# Reshaping a minibinder against a YwqK family antitoxin

The starting design is a 63-residue minibinder set against a YwqK family antitoxin from Pedobacter petrophilus, possibly a single domain of that protein.

Target sequence: MMLSLNGKYLNGKYKIPLDEKIYALYNIKNGMITGDAFWYTNGGHLECKLEYKRGVCNGLKENFDNDGKVWLRQEYKNGKQDGLSEMYSNGLLNIKSEYKKGKRDGKQISYSSGKLISETEY

Starting binder: MKKNLIKAIIIDGDLIPIKSDDEPDTVIHIDDVVDDKGKPVYKITVTKKDGTEEITYKPKKKN

Every structure and outcome here is computed, with nothing measured in a laboratory.

The binder's third strand and the preceding loop run alongside the target's N-terminus, making backbone hydrogen bonds with target M1, M2, S4 and N6. Binder L5, I6 and I9 rest against target Y52, I16 and Y14, respectively. Each new design builds on the best design so far, initially this one.

## Design 1

What do the binder swaps I18V and D31L do?

They are predicted to weaken binding and are dropped. Binder I18 only grazes target L3, as D31 does target N6 and G7. The variant cannot be placed reliably, and such light contacts do not explain why.

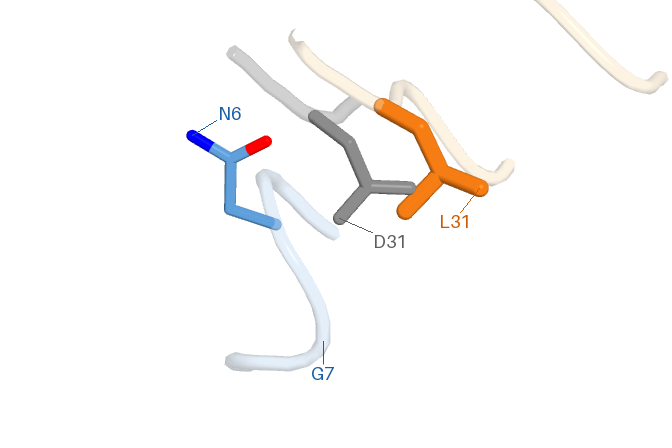
D31L beside target N6 and G7, with the old side chain gray, the new one orange and target residues blue. Here and below, any dashes link polar atoms that lie close in one sampled model; some don't hold up in repeat predictions, and the text doesn't count them.

## Design 2

How does I28V fare alone?

Expected affinity hardly changes, so the starting design stays. Valine, one carbon smaller, still packs against target M1 and L3 and keeps the backbone bonds to target M2 and S4. Binder L5 and I6 lose some contacts at no evident cost.

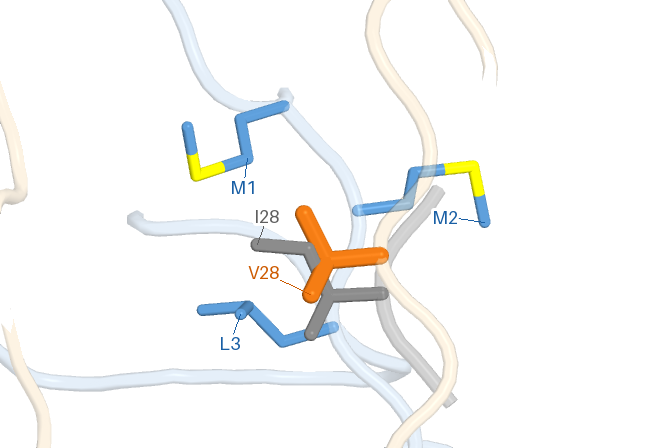
I28V beside target M1, M2 and L3.

## Design 3

What follows from P24L, H29M and I30A?

Predicted binding diminishes, and the swaps are discarded. Originally, binder P24 touches target V56, H29 hydrogen-bonds to target S4, and I30 meets target L5. No dependable pose emerges. Losing histidine's polar ring or isoleucine's bulk could contribute, but neither is isolated.

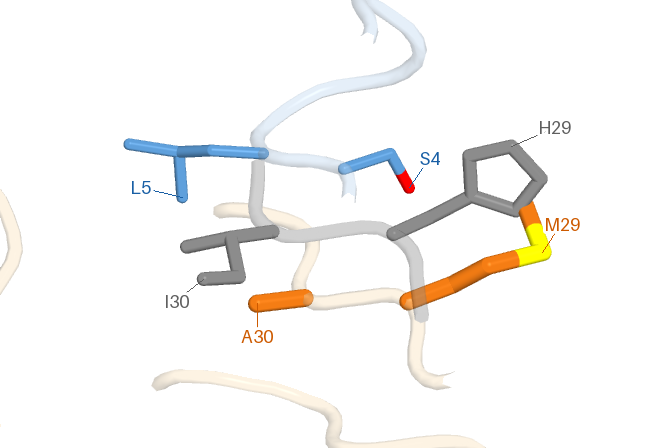
I30A and H29M with target S4 and L5.

## Design 4

What happens with L15R and D32E?

Binding is predicted to stay about level, and neither is kept. Arginine only brushes target P17, where leucine packs. Glutamate preserves aspartate's charge and its hydrogen bonds to target N6, suggesting room for a longer acid.

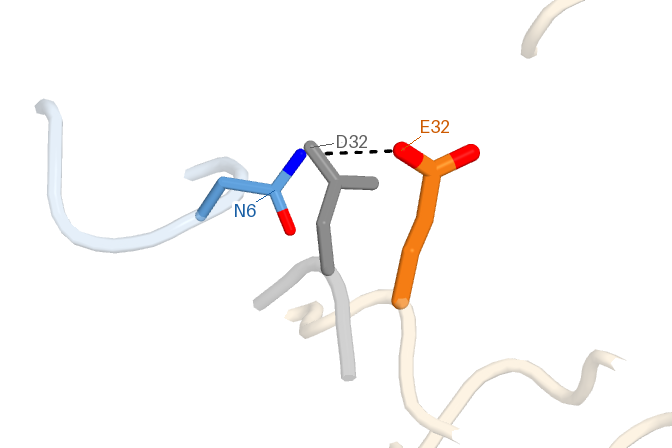
D32E next to target N6.

## Design 5

How do K3Y, I10G and I28S act together?

They are expected to reduce affinity and are set aside. Beforehand, binder K3 has no steady partner, I10 skims target K15, and I28 packs against target M1 and L3. The variant's placement is uncertain. Glycine may loosen the first strand, while serine removes hydrophobic surface.

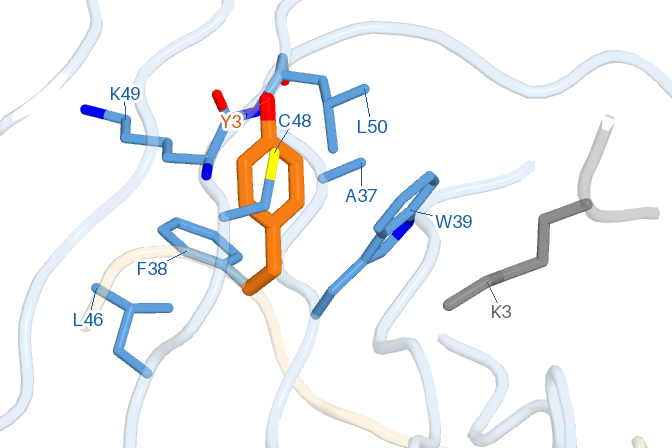
K3Y, with the variant laid onto the earlier design's pose, near target W39, C48 and L50.

## Design 6

What is the effect of I9Y, D22F and D32L?

The trio is predicted to diminish binding and goes no further. The original residues contact target Y14, M1 and N6, respectively, but the variant has no trustworthy pose. Leucine cannot make aspartate's side-chain hydrogen bond, and the new rings might crowd their neighbors.

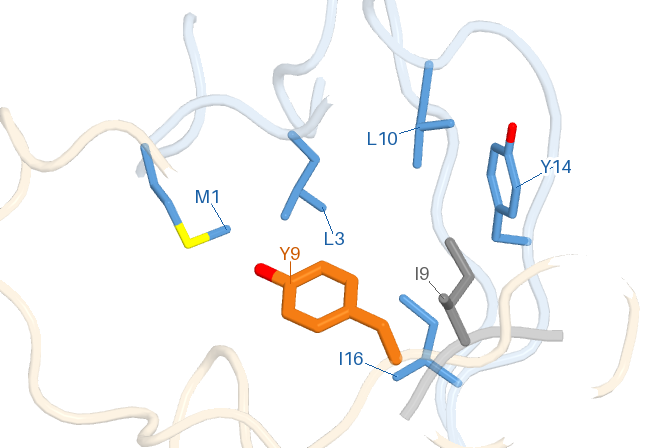
I9Y among target L3, L10, Y14 and I16.

## Design 7

What comes of pairing L5Y with I18V?

Predicted binding weakens, leaving the starting design in place. Binder L5 normally leans on target Y52 and bonds through its backbone to target Y26; the variant cannot be positioned confidently. I18V also appears in design 1, which makes it a suspect without proving it responsible.

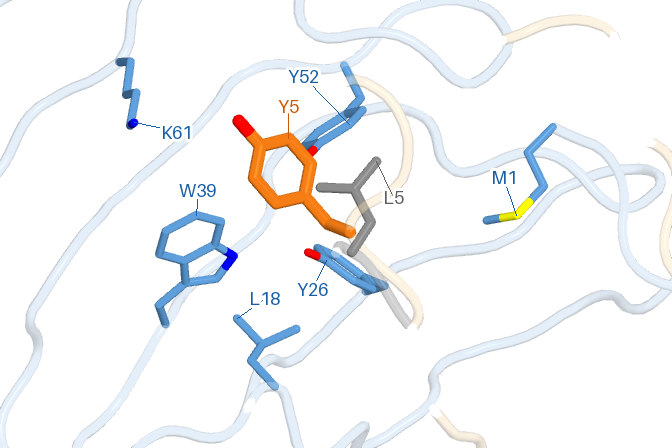
L5Y near target L18, Y26 and Y52.

## Design 8

What does L15K do by itself?

It leaves expected affinity much the same and is not adopted. Like arginine, lysine makes only glancing contact with target P17, so leucine's packing there appears dispensable.

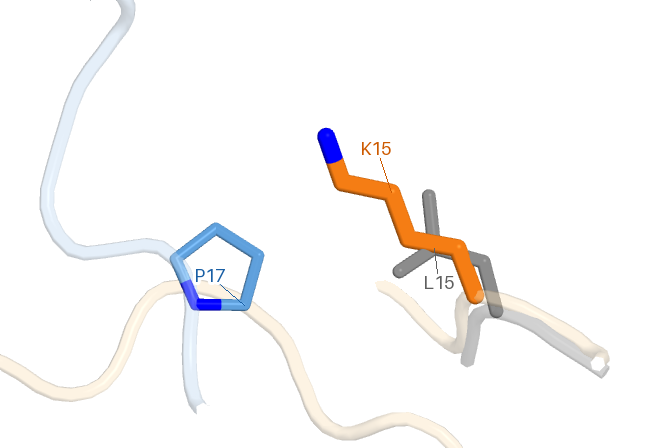
L15K beside target P17.

## Design 9

Where do K2S, T26A and I28V lead?

They are predicted to strengthen binding, giving a new best design so far. Binder position 2 still has no steady partner, while A26 and V28 retain their predecessors' contacts along the target's N-terminus. Contacts with target Y26, L18 and V56 disappear elsewhere, so the interface offers no clear explanation. Since I28V alone is neutral, the other swaps or the combination probably matter.

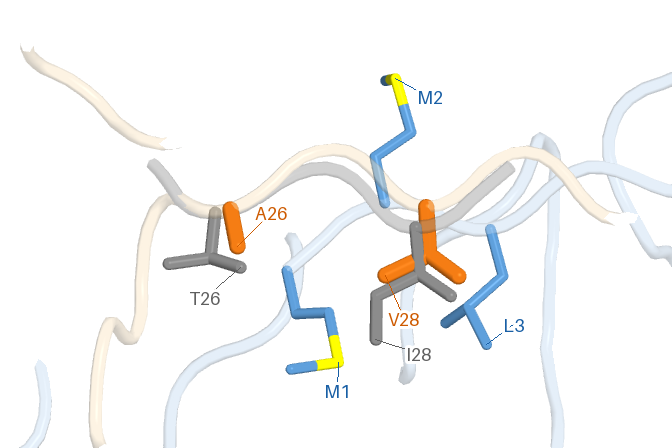
I28V and T26A alongside target M1, M2 and L3.

## Design 10

How does the binder respond to K3P?

This swap is expected to enhance affinity and is carried forward. Where lysine has no lasting contact, proline nestles against target W39, C57 and Y76, and its backbone hydrogen-bonds to target Y52. Binder M1 also reaches target L18, and binder N4 bonds to the backbones of target C57 and G79. Proline's rigid, nonpolar ring plausibly suits this aromatic patch and steadies the loop.

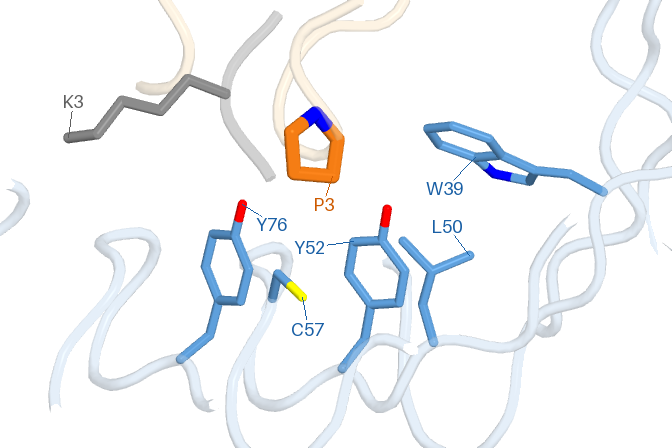
K3P, with the old binder laid onto the new pose, among target W39, Y52, C57 and Y76.

## Design 11

What results from I10V, A26V and V28I?

Expected affinity falls, so design 10 stands. Shortening binder I10 loosens its packing on target P17, and binder P3 loses target W39. Those losses may outweigh the new contact between binder V26 and target M1. Binder position 28 keeps the same partners.

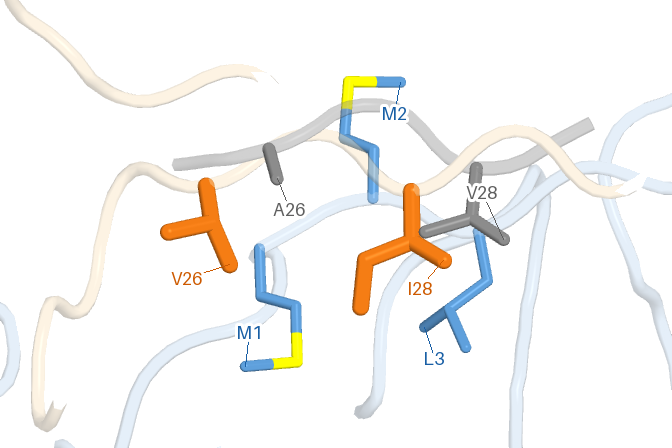
V28I and A26V with target M1, M2 and L3.

## Design 12

What about P3K with I6F?

The pair is predicted to weaken binding sharply and is rejected. Lysine gives up proline's contacts, and those gained by binder M1 and N4 vanish too. Phenylalanine adds contacts with target L3 and Y26. Undoing design 10 is the likely cause, though the larger ring could carry its own cost.

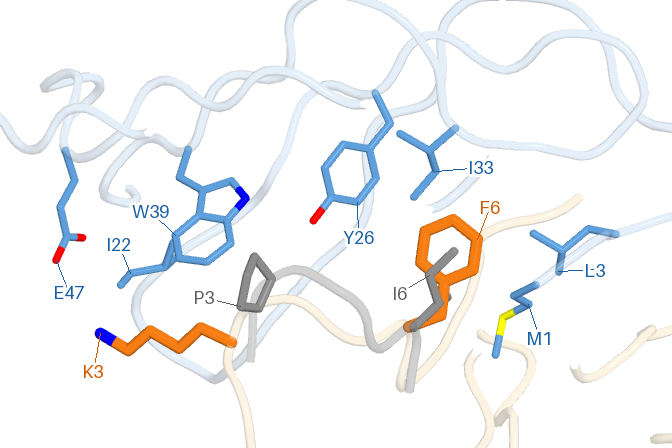
I6F and P3K near target M1, L3, Y26, I33 and W39.

## Design 13

How do N4Y, D25V and I30V fare?

They are expected to reduce affinity greatly, and none survives. Binder N4 bonds to the backbones of target C57 and G79, D25 grazes target M1, and I30 packs against target L5. Tyrosine probably cannot reproduce asparagine's bonds, and valine offers less packing surface, but there is no reliable pose to confirm either idea.

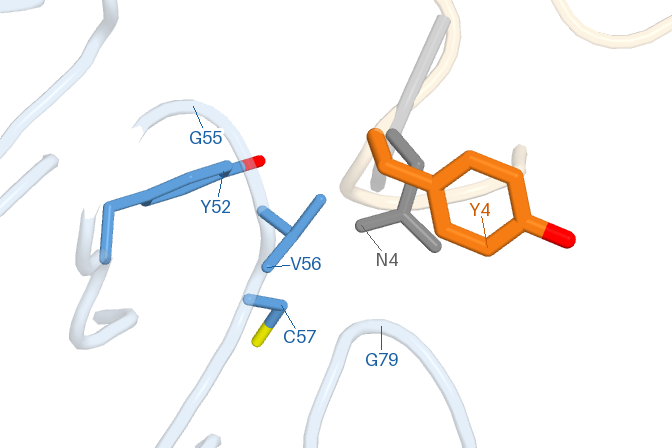
N4Y near target V56, C57 and G79.

## Design 14

What do K7P and L15T bring?

Together they are predicted to boost binding, and both are kept. Proline settles against target L18, whereas lysine has no steady contact in design 10. Threonine merely brushes target P17, binder P3 loses target W39, and binder N4 loses its bond to target C57. New packing and a stiffer loop might compensate, though neither swap is tested alone.

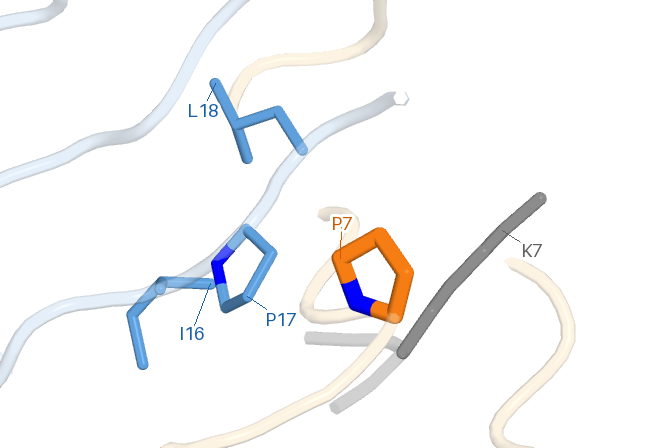
K7P beside target I16, P17 and L18.

## Design 15

What happens when L5Y accompanies E23D?

Predicted binding strengthens, making this the best design so far. Tyrosine packs against target L18, which leucine by now only skims, while binder position 23 remains at the fringe of target M1. Binder P3 gains target K61 and I11 gains target Y14, though I6 loses target I33. Tyrosine's broad ring may suit the remodelled loop; design 7 differs in both background and companion swap.

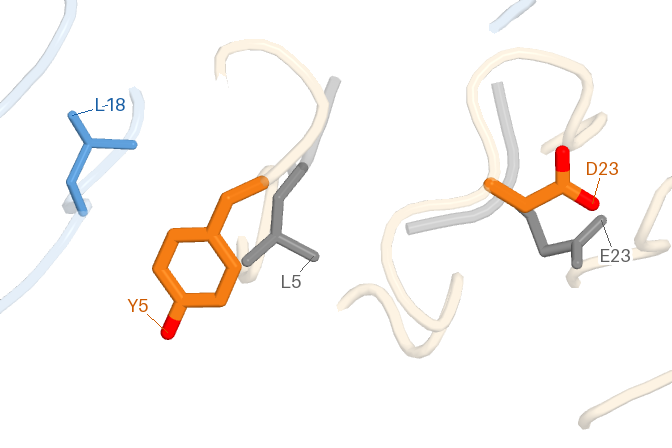
L5Y and E23D, with target L18 drawn.

## Design 16

How do A8P, I9P and D32A play out?

They are predicted to diminish binding severely and are abandoned. Beforehand, binder A8 meets target P17, I9 meets target Y14 and I16, and D32 hydrogen-bonds to target N6. No convincing pose remains. Prolines lack backbone amide hydrogens and probably disrupt this strand, while alanine removes a bonding side chain.

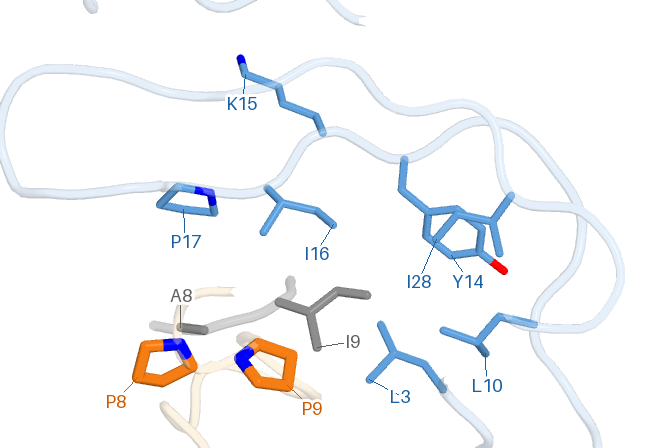
I9P and A8P near target Y14, K15, I16 and P17.

## What this target wants

Design 15 is the overall best, with far stronger predicted binding than the start. It carries K2S, K3P, L5Y, K7P, L15T, E23D, T26A and I28V.

Final binder: MSPNYIPAIIIDGDTIPIKSDDDPDAVVHIDDVVDDKGKPVYKITVTKKDGTEEITYKPKKKN

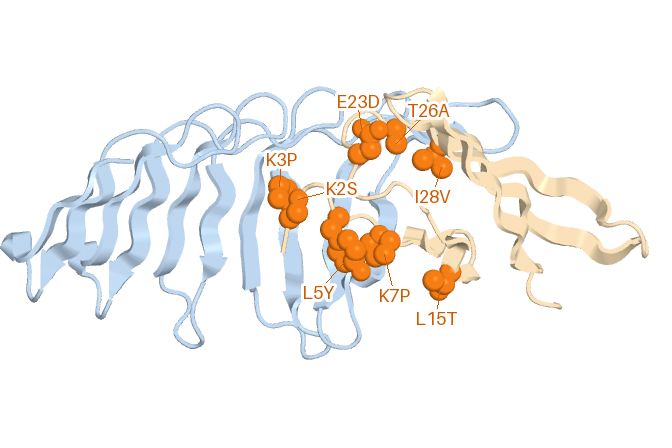
The final complex, with the target pale blue, the binder pale orange and side chains that differ from the start as orange spheres.

The predictions favor a binder that pairs its backbone with target M1, M2, S4 and N6. Along that edge, binder position 28 accepts valine or isoleucine, and position 32 either acid. The best design also retains polar H29 for target S4, hydrophobic I30 for target L5, and nonpolar residues at 8 through 11 against target Y14 through P17.

In the binder's opening loop, proline at 3, facing target Y52, C57 and Y76, has the clearest support. Asparagine at 4 supplies a hydrogen bond, while Y5 and P7 cover target L18, though their evidence comes from combined swaps. Binder position 15 tolerates varied side chains.

The predictions disfavor combinations that put proline or glycine in the first strand, trim I18 or I30, make position 28 polar, or remove the hydrogen-bonding side chains at binder positions 4, 29 and 32.